Substitutions in a minibinder against the acetolactate synthase small subunit

The binder covered a largely helical surface of the acetolactate synthase small subunit, where a hydrophobic patch lay between charged side chains and short stretches of loop and strand. All structures and effects on binding described here came from a structure prediction model, not from laboratory tests.

Target sequence: MSSRHTLSVLVENKPGVLTRVSGLFSRRGFNIASLAVGVTENPAISRITLVVDGDEAPLEQLTKQLNKLINVIKIVELESETSVERKLMLVKVAATDANRTNVLQVVELFRVHVVDMVPDAVTIEATGSDSKLEALLIALEPYGIKEIVQSGTVGLQRGARSLSERVTHELQLGK

Starting sequence of the 73-residue binder: SIFKRLRKIIKERFGLNDEEVRQVMQVFAIRLAKYIDDDGSFTDEEIEEVEEEYLKELEKLMGSKGDDDEEDQ

Here is the predicted structure of the unmutated complex.
Amino acid sequence: MSSRHTLSVLVENKPGVLTRVSGLFSRRGFNIASLAVGVTENPAISRITLVVDGDEAPLEQLTKQLNKLINVIKIVELESETSVERKLMLVKVAATDANRTNVLQVVELFRVHVVDMVPDAVTIEATGSDSKLEALLIALEPYGIKEIVQSGTVGLQRGARSLSERVTHELQLGK
Amino acid sequence: SIFKRLRKIIKERFGLNDEEVRQVMQVFAIRLAKYIDDDGSFTDEEIEEVEEEYLKELEKLMGSKGDDDEEDQ
Repeated sequence: MSSRHTLSVLVENKPGVLTRVSGLFSRRGFNIASLAVGVTENPAISRITLVVDGDEAPLEQLTKQLNKLINVIKIVELESETSVERKLMLVKVAATDANRTNVLQVVELFRVHVVDMVPDAVTIEATGSDSKLEALLIALEPYGIKEIVQSGTVGLQRGARSLSERVTHELQLGK
Repeated sequence: SIFKRLRKIIKERFGLNDEEVRQVMQVFAIRLAKYIDDDGSFTDEEIEEVEEEYLKELEKLMGSKGDDDEEDQ
């Protein structure tokens, strides 16, 4: 059975690492639903956040293969109950004198922001979970969605400890 | 998605056209918005709660229009 998994992959910040990591998932038949890459608070370490669709057992095997790559430092699967996952969306909505106030009420209800307003359109910046962003689009649909762009999903484990701090601590202990 | 599943259920259960489904789903999404806090999210439990409550209201509204007991009186 295929299910959705969010992986946080810490890598050395070196050329070609992203290609090797994403390529492994693609060659094994996993659909990459979302991909985000950025430097962490440690400039030598980058985080790749992958959302993939795939069967649990093949994913565990693939994770073992990823751990053997020279530049891969650590892989953690983020669980929805113990993690925060977010992405950014920009959505352009048709807005007329008749409906502009209604669109702005949706913006307020969803706690999102207008970033551009012209006589016939409003552009909204939203961050949140997939469910929040999908609900926002449903609420805006009657006014006319003109276009959408979304980032990849990013995620962190909840709580006081950081994943990169744990990696650094382990390295200092002679790993 | 859960919203796609709900849209299909509402259309089939209540015999709604696409425009009616759009309006019903808009109300559902707006009701979910009140659960958004400073954390910027709502839980699966909150989604399920809103879904259950809203379907119950829709069933009463749609059933009231077609209630045989009212027409028999």

Substitutions refer to the binder, and every residue numbered above 73 belongs to the target. At the start, F3 in the binder's first helix and M25, Q26 and A29 in its second lay against the target helix running from S131 to Y143. Binder A33 met target L109 and F110, and the following loop reached R86, R111 and K132. Each variant was built on and compared with the reference, the best design up to that point.

The first variant tried S to E at position 41 and E to K at position 52; binding rose sharply, per the model. In the loop, S41 had only grazed target R86 and S129. The longer, acidic E41 formed a salt bridge with R86, hydrogen-bonded to the side chain and backbone of S129 and rested against K132, while binder F42 gained contact with A135. Position 52, in the third helix, made no lasting contact, so E41 was the likelier cause, though it was not tested alone. Both substitutions entered the reference.

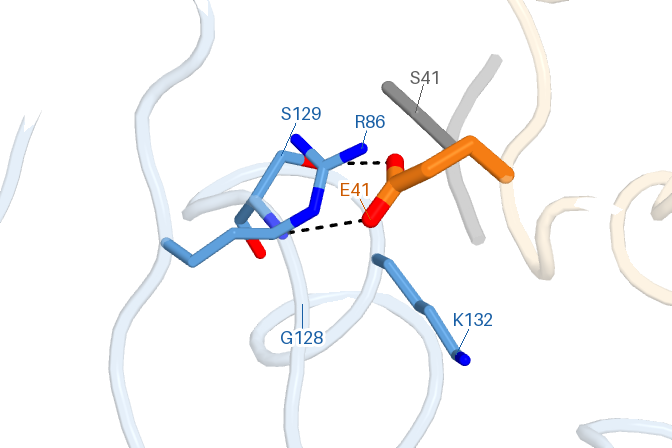
S to E at position 41 near target R86, S129 and K132, with the old side chain gray, the new one orange and target residues blue. These views use one predicted model apiece and draw its polar contacts as dashes; a bond that most other predictions lack is treated as absent in the text.

Binding after K to L at position 4 and Q to N at position 26 was predicted to be about the same. Position 4 lost a marginal contact with target E134. The shorter N26 gave up glutamine's hydrogen bond to Y143 but bonded to the backbone of I138 and A139, which may have compensated. Binder R22 lost its salt bridge to E141. The reference was kept.

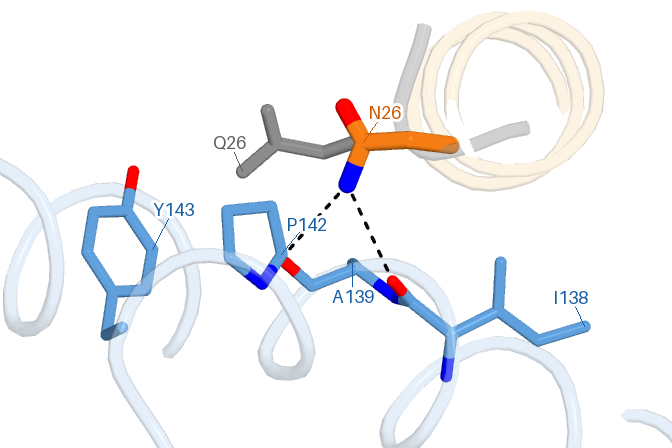
Q to N at position 26, with target I138, A139, P142 and Y143.

With I to S at position 30 and D to K at position 37, the modelled interaction was disfavoured. S30 lost isoleucine's light contact with target L109 and A139. K37 kept the backbone hydrogen bond to R111 but put a positive charge near that arginine, a possible cost. The R22 salt bridge and the contact of F42 with A135 also disappeared. Neither substitution was retained.

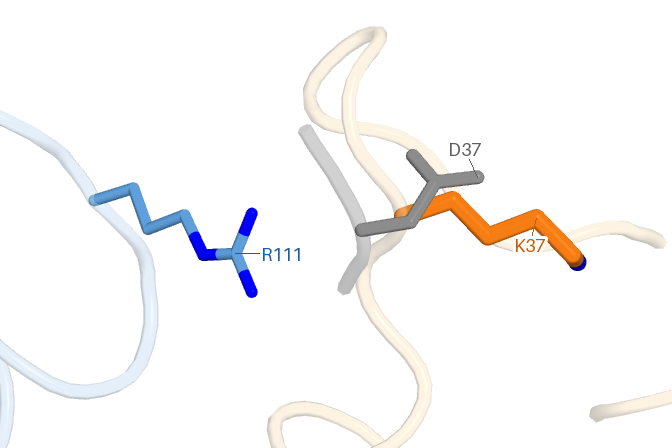
D to K at position 37, with target R111.

Another variant tried M to V at position 25 and I to P at position 36; predicted binding dropped steeply. The model could not place this binder reliably. M25 had lain against target I138, while I36 had covered F110 and R111 and hydrogen-bonded to R111 through its backbone. Valine has less reach, and proline restricts the backbone and lacks an amide hydrogen, so either could have been responsible.

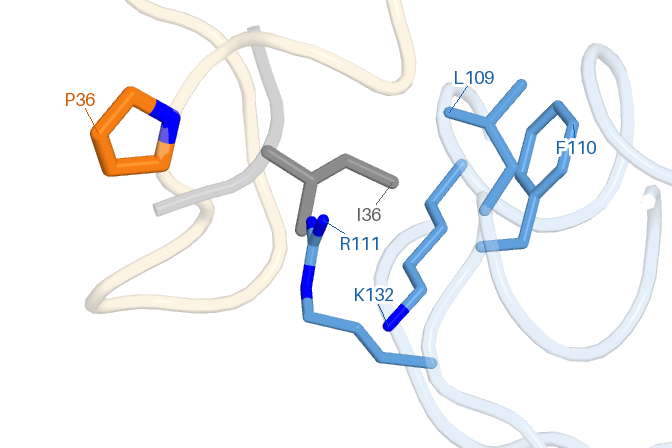
I to P at position 36, with target L109, F110, R111 and K132.

Binding after A to W at position 29 and A to L at position 33 was computed to be much weaker, with no dependable docking arrangement. In the second helix, A29 had fitted against target A135, I138 and A139, and A33 against L109 and F110. The helix probably sat too close to the target to admit such bulk.

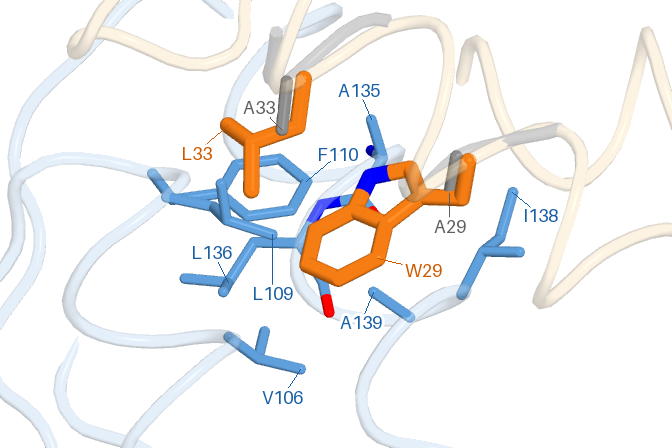
A to W at position 29 and A to L at position 33, laid onto the earlier pose, with target L109, F110, A135, I138 and A139.

Under S to R at position 1 and I to T at position 36, the predicted interaction was strongly disfavoured. R1 lost serine's hydrogen bond to target E134 and approached the like charge of the target's own R4. The smaller, polar T36 left F110 and R111, and binder G40 lost its backbone hydrogen bond to K132. New contacts from binder K34, D38 and D39 apparently did not make up the difference.

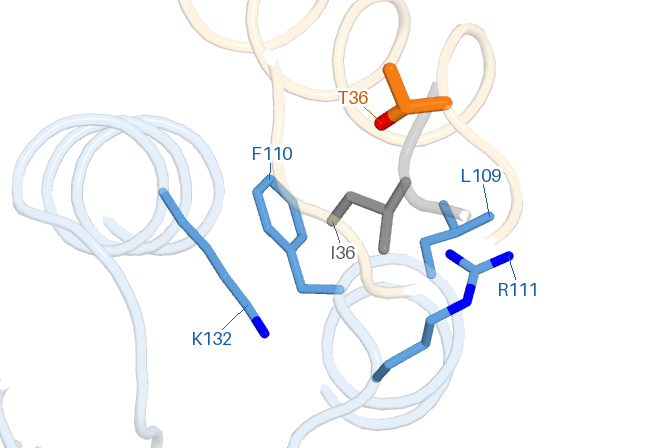
I to T at position 36, with target L109, F110, R111 and K132.

The next variant tried R to E at position 22 and A to R at position 29; binding fell heavily, per the model. No trustworthy complex emerged. Glutamate would have faced its own charge at target E141, arginine's former partner, while R29 would have forced a long, charged side chain into the tight hydrophobic site at A135, I138 and A139.

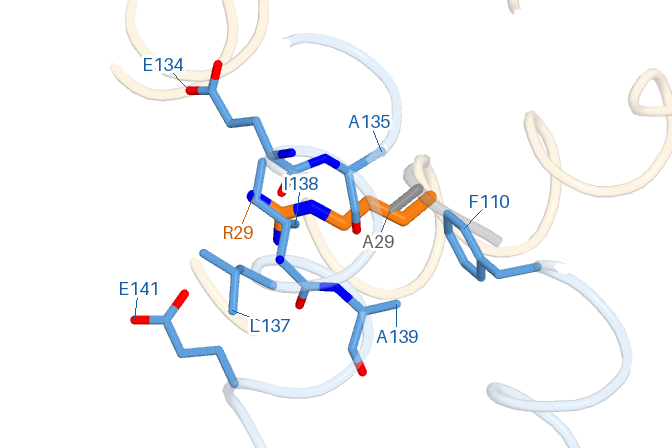
A to R at position 29, laid onto the earlier pose, with target A135, I138 and A139.

Binding after R to P at position 22 and F to V at position 42 was predicted to be weaker. P22 still touched target E141 but lost the salt bridge and the contact with P142, and proline may have strained the helix. V42 only brushed S131, where the aromatic ring had spanned S131, K132 and A135. Binder I36 and D37 also lost contacts with R111.

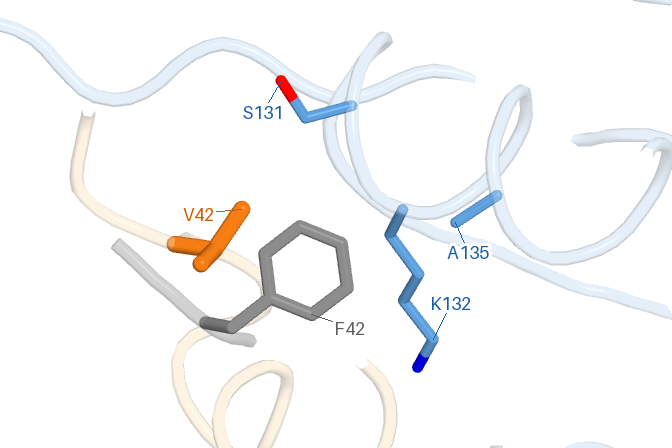
F to V at position 42, with target S131, K132 and A135.

With S to V at position 1 and F to L at position 3, the computed interaction was disfavoured. V1 lacked serine's hydroxyl, although it and binder K4 bonded to target E134 through their backbones. L3 stayed against E134, A135 and I138 but no longer reached S131, suggesting that a ring filled this site better.

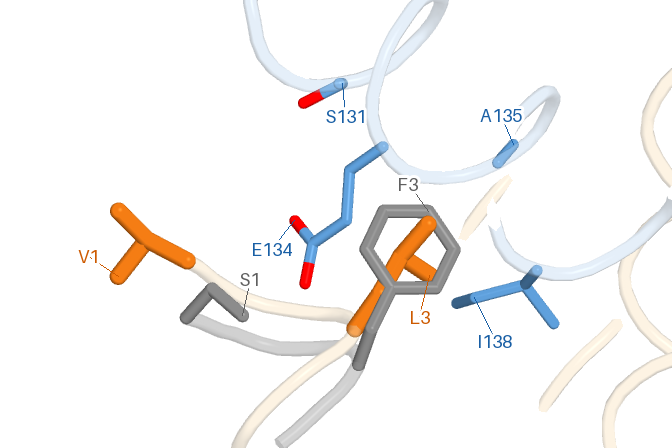
S to V at position 1 and F to L at position 3, with target S131, E134, A135 and I138.

A further variant tried S to A at position 1 and Q to M at position 26; modelled binding dropped. A1 scarcely reached target E134. M26 still lay against A139 and P142 but lost the hydrogen bonds to Y143 and the A139 backbone. Binder I30 gained contact with L109, and R22 lost its salt bridge. The loss of polar contacts was a plausible cause.

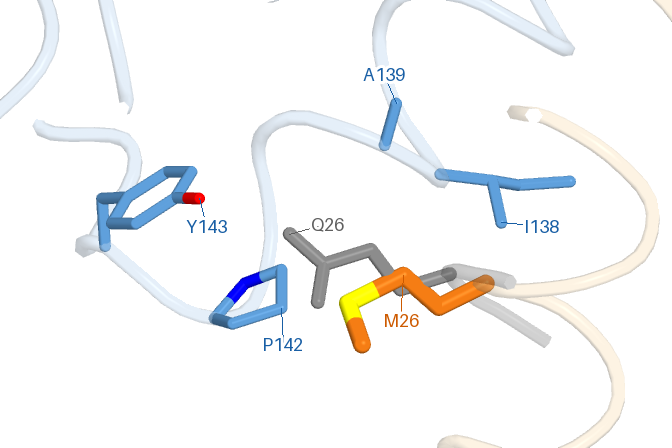
Q to M at position 26, with target I138, A139, P142 and Y143.

Binding after R to E at position 22 and I to V at position 36 was expected to be weaker. V36 preserved isoleucine's contacts with target F110 and R111. E22 lost hold of E141 and P142, and binder Q26 lost its bond to Y143. This pointed to repulsion between E22 and E141, although a cost from valine could not be excluded.

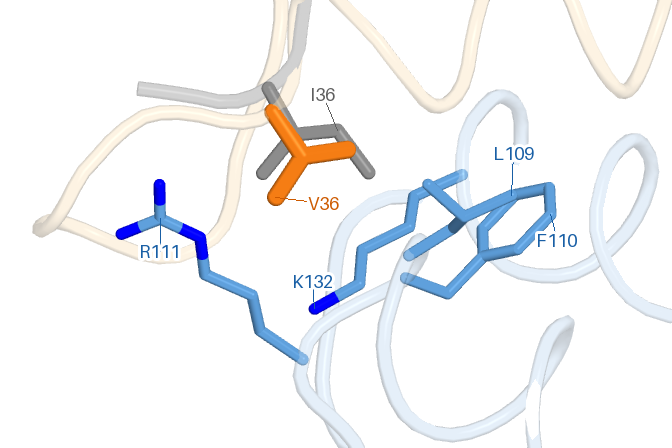
I to V at position 36, with target L109, F110, R111 and K132.

Under R to K at position 22 and E to T at position 46, the predicted interaction was favoured. K22 kept a positive charge against target E141, but without arginine's salt bridge or contact with P142. Position 46, in the third helix, had no stable contact before or after. The contacts therefore did not explain the gain. Both substitutions joined the reference.

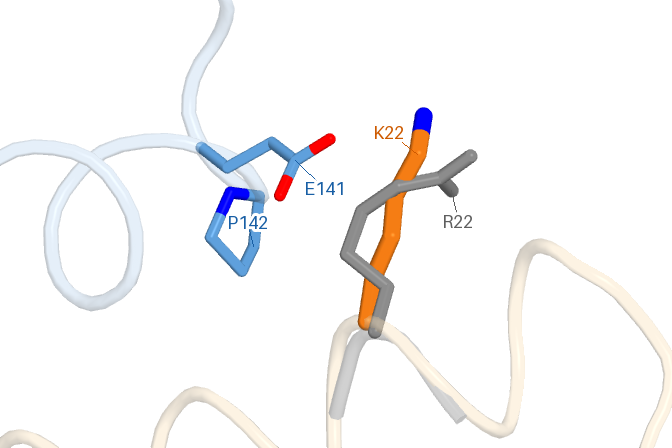
R to K at position 22, with target E141 and P142.

The following variant tried A to W at position 29 and A to Y at position 33; binding dropped sharply, per the model. Again no reliable placement was found. Large rings where alanines had met target A135, A139, L109 and F110 probably held the helix off the surface.

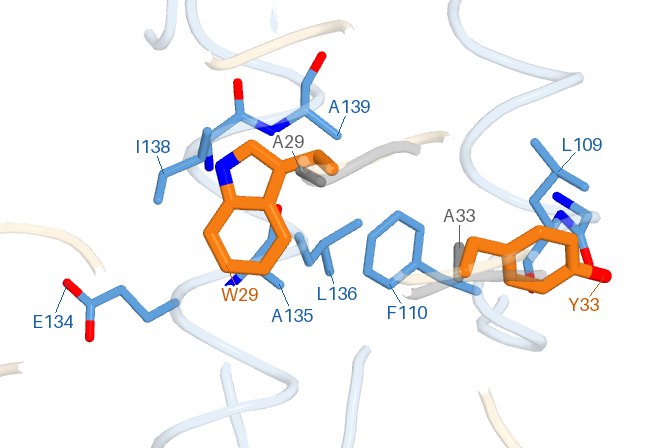
A to W at position 29 and A to Y at position 33, laid onto the earlier pose, with target L109, F110, A135, I138 and A139.

Binding after F to Y at position 3 and D to N at position 72 was predicted to be essentially unchanged. Y3 kept the ring's contacts with target S131, E134, A135 and I138 and added a hydrogen bond to the S131 backbone. Position 72, in the fourth helix, stayed off the interface. The reference stood.

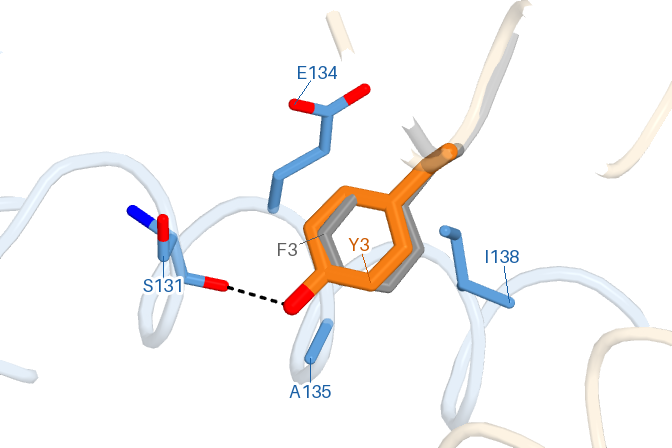
F to Y at position 3, with target S131, E134, A135 and I138.

With F to Y at position 3 and E to K at position 12, the modelled interaction was largely unaffected. Y3 made the same added bond, and position 12, in the first helix, had no persistent contact. The bond may only have repaid the cost of removing water from the hydroxyl. Neither substitution was carried forward.

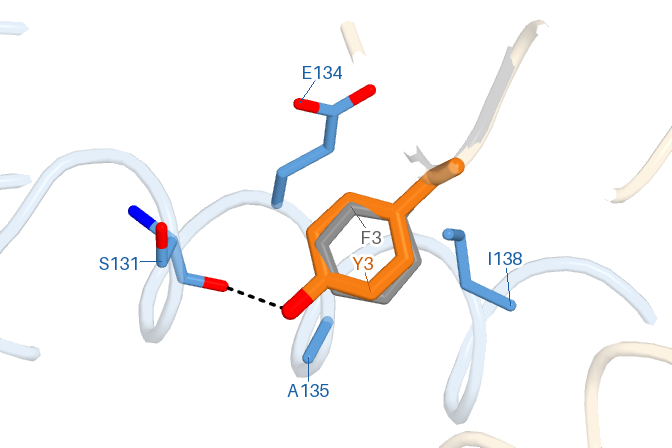
F to Y at position 3, paired here with the position 12 substitution, beside target S131, E134, A135 and I138.

Another variant tried Q to L at position 23 and F to E at position 42; predicted binding fell a long way. L23 made fuller contact with target P142 than glutamine had. E42 hydrogen-bonded to S129 but abandoned S131, K132 and A135, and binder I36 shifted from F110 and R111 to K132. As with valine, removing the ring seemed to unsettle the loop.

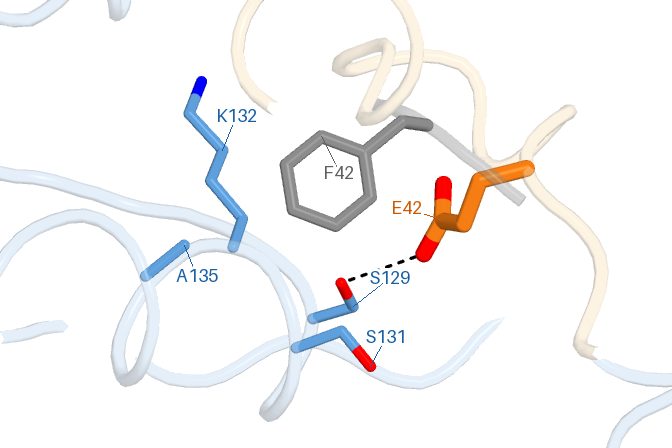
F to E at position 42, with target S129, S131, K132 and A135.

Binding after I to W at position 36 and G to S at position 40 was computed to be about the same. W36 stayed on target F110, left R111, reached V112, K132 and L136, and hydrogen-bonded to F110 and K132. Binder D37 gained a salt bridge to R111. However, S40 lost glycine's backbone bond to K132, and E41 lost its salt bridge to R86. Gains and losses may have cancelled, and the reference was kept.

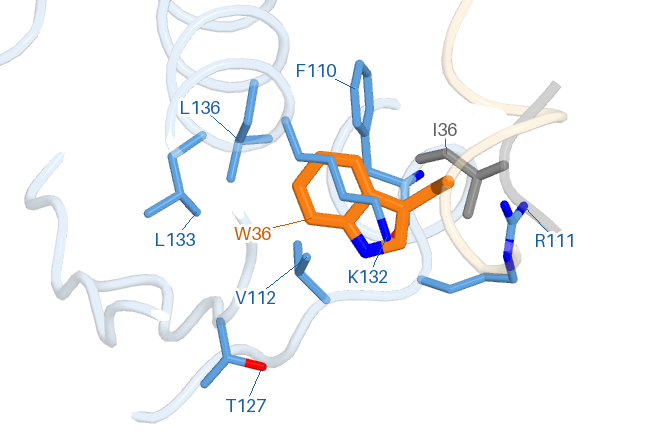
I to W at position 36, with target F110, R111, V112, K132 and L136.

Under Q to I at position 26 and A to F at position 33, the predicted interaction was strongly disfavoured, and the binder's position was left uncertain. Isoleucine could not supply glutamine's hydrogen bonds to target A139 and Y143, and phenylalanine probably crowded L109 and F110.

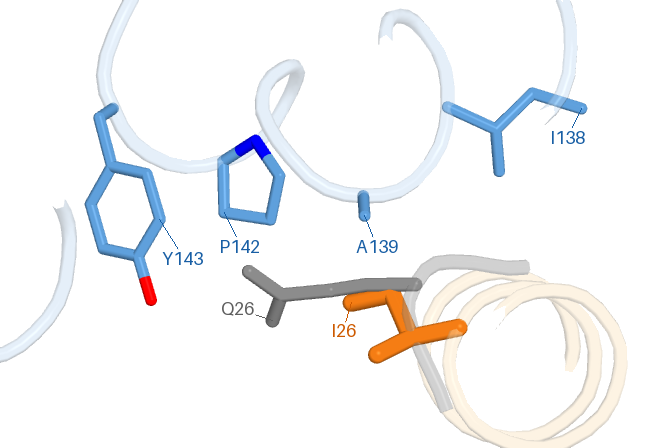
Q to I at position 26, with target I138, A139, P142 and Y143.

The best design overall carried R to K at position 22, S to E at position 41, E to T at position 46 and E to K at position 52. Its interface was modelled with confidence, and it was predicted to bind far better than the starting design.

Final sequence: SIFKRLRKIIKERFGLNDEEVKQVMQVFAIRLAKYIDDDGEFTDETIEEVEKEYLKELEKLMGSKGDDDEEDQ

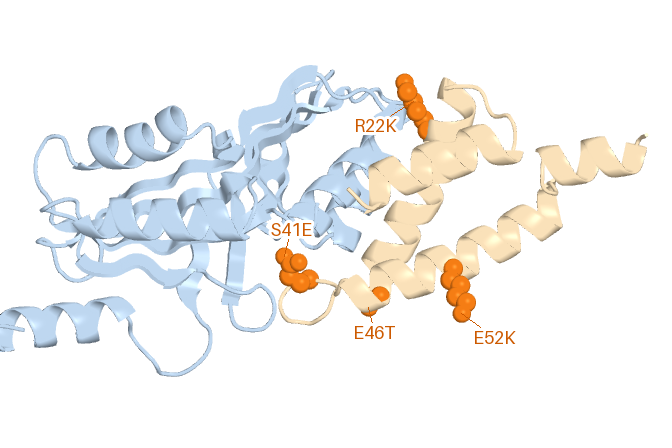
The whole final complex, with the target pale blue, the binder pale orange and side chains that differ from the start as orange spheres.

Since substitutions came in pairs, the preferences at single positions remained inferences. The predictions favoured a close-fitting second helix, with alanine at positions 29 and 33 and methionine at 25 against the target's hydrophobic patch. They favoured aromatic rings near S131 and A135, F or Y at position 3 and F at 42, and a sizeable hydrophobic residue, I or W, at 36 against F110.

Around this core, the predictions favoured glutamate at position 41 facing R86 and S129, an amide at 26 by the A139 backbone, serine at 1 beside E134, aspartates at 37 and 38 near R111, and positive residues at 7 and 22 near E141. They argued against bulk at 29 or 33, loss of the ring at 3 or 42, proline at 22 or 36, threonine at 36, and charges matching those of nearby target residues.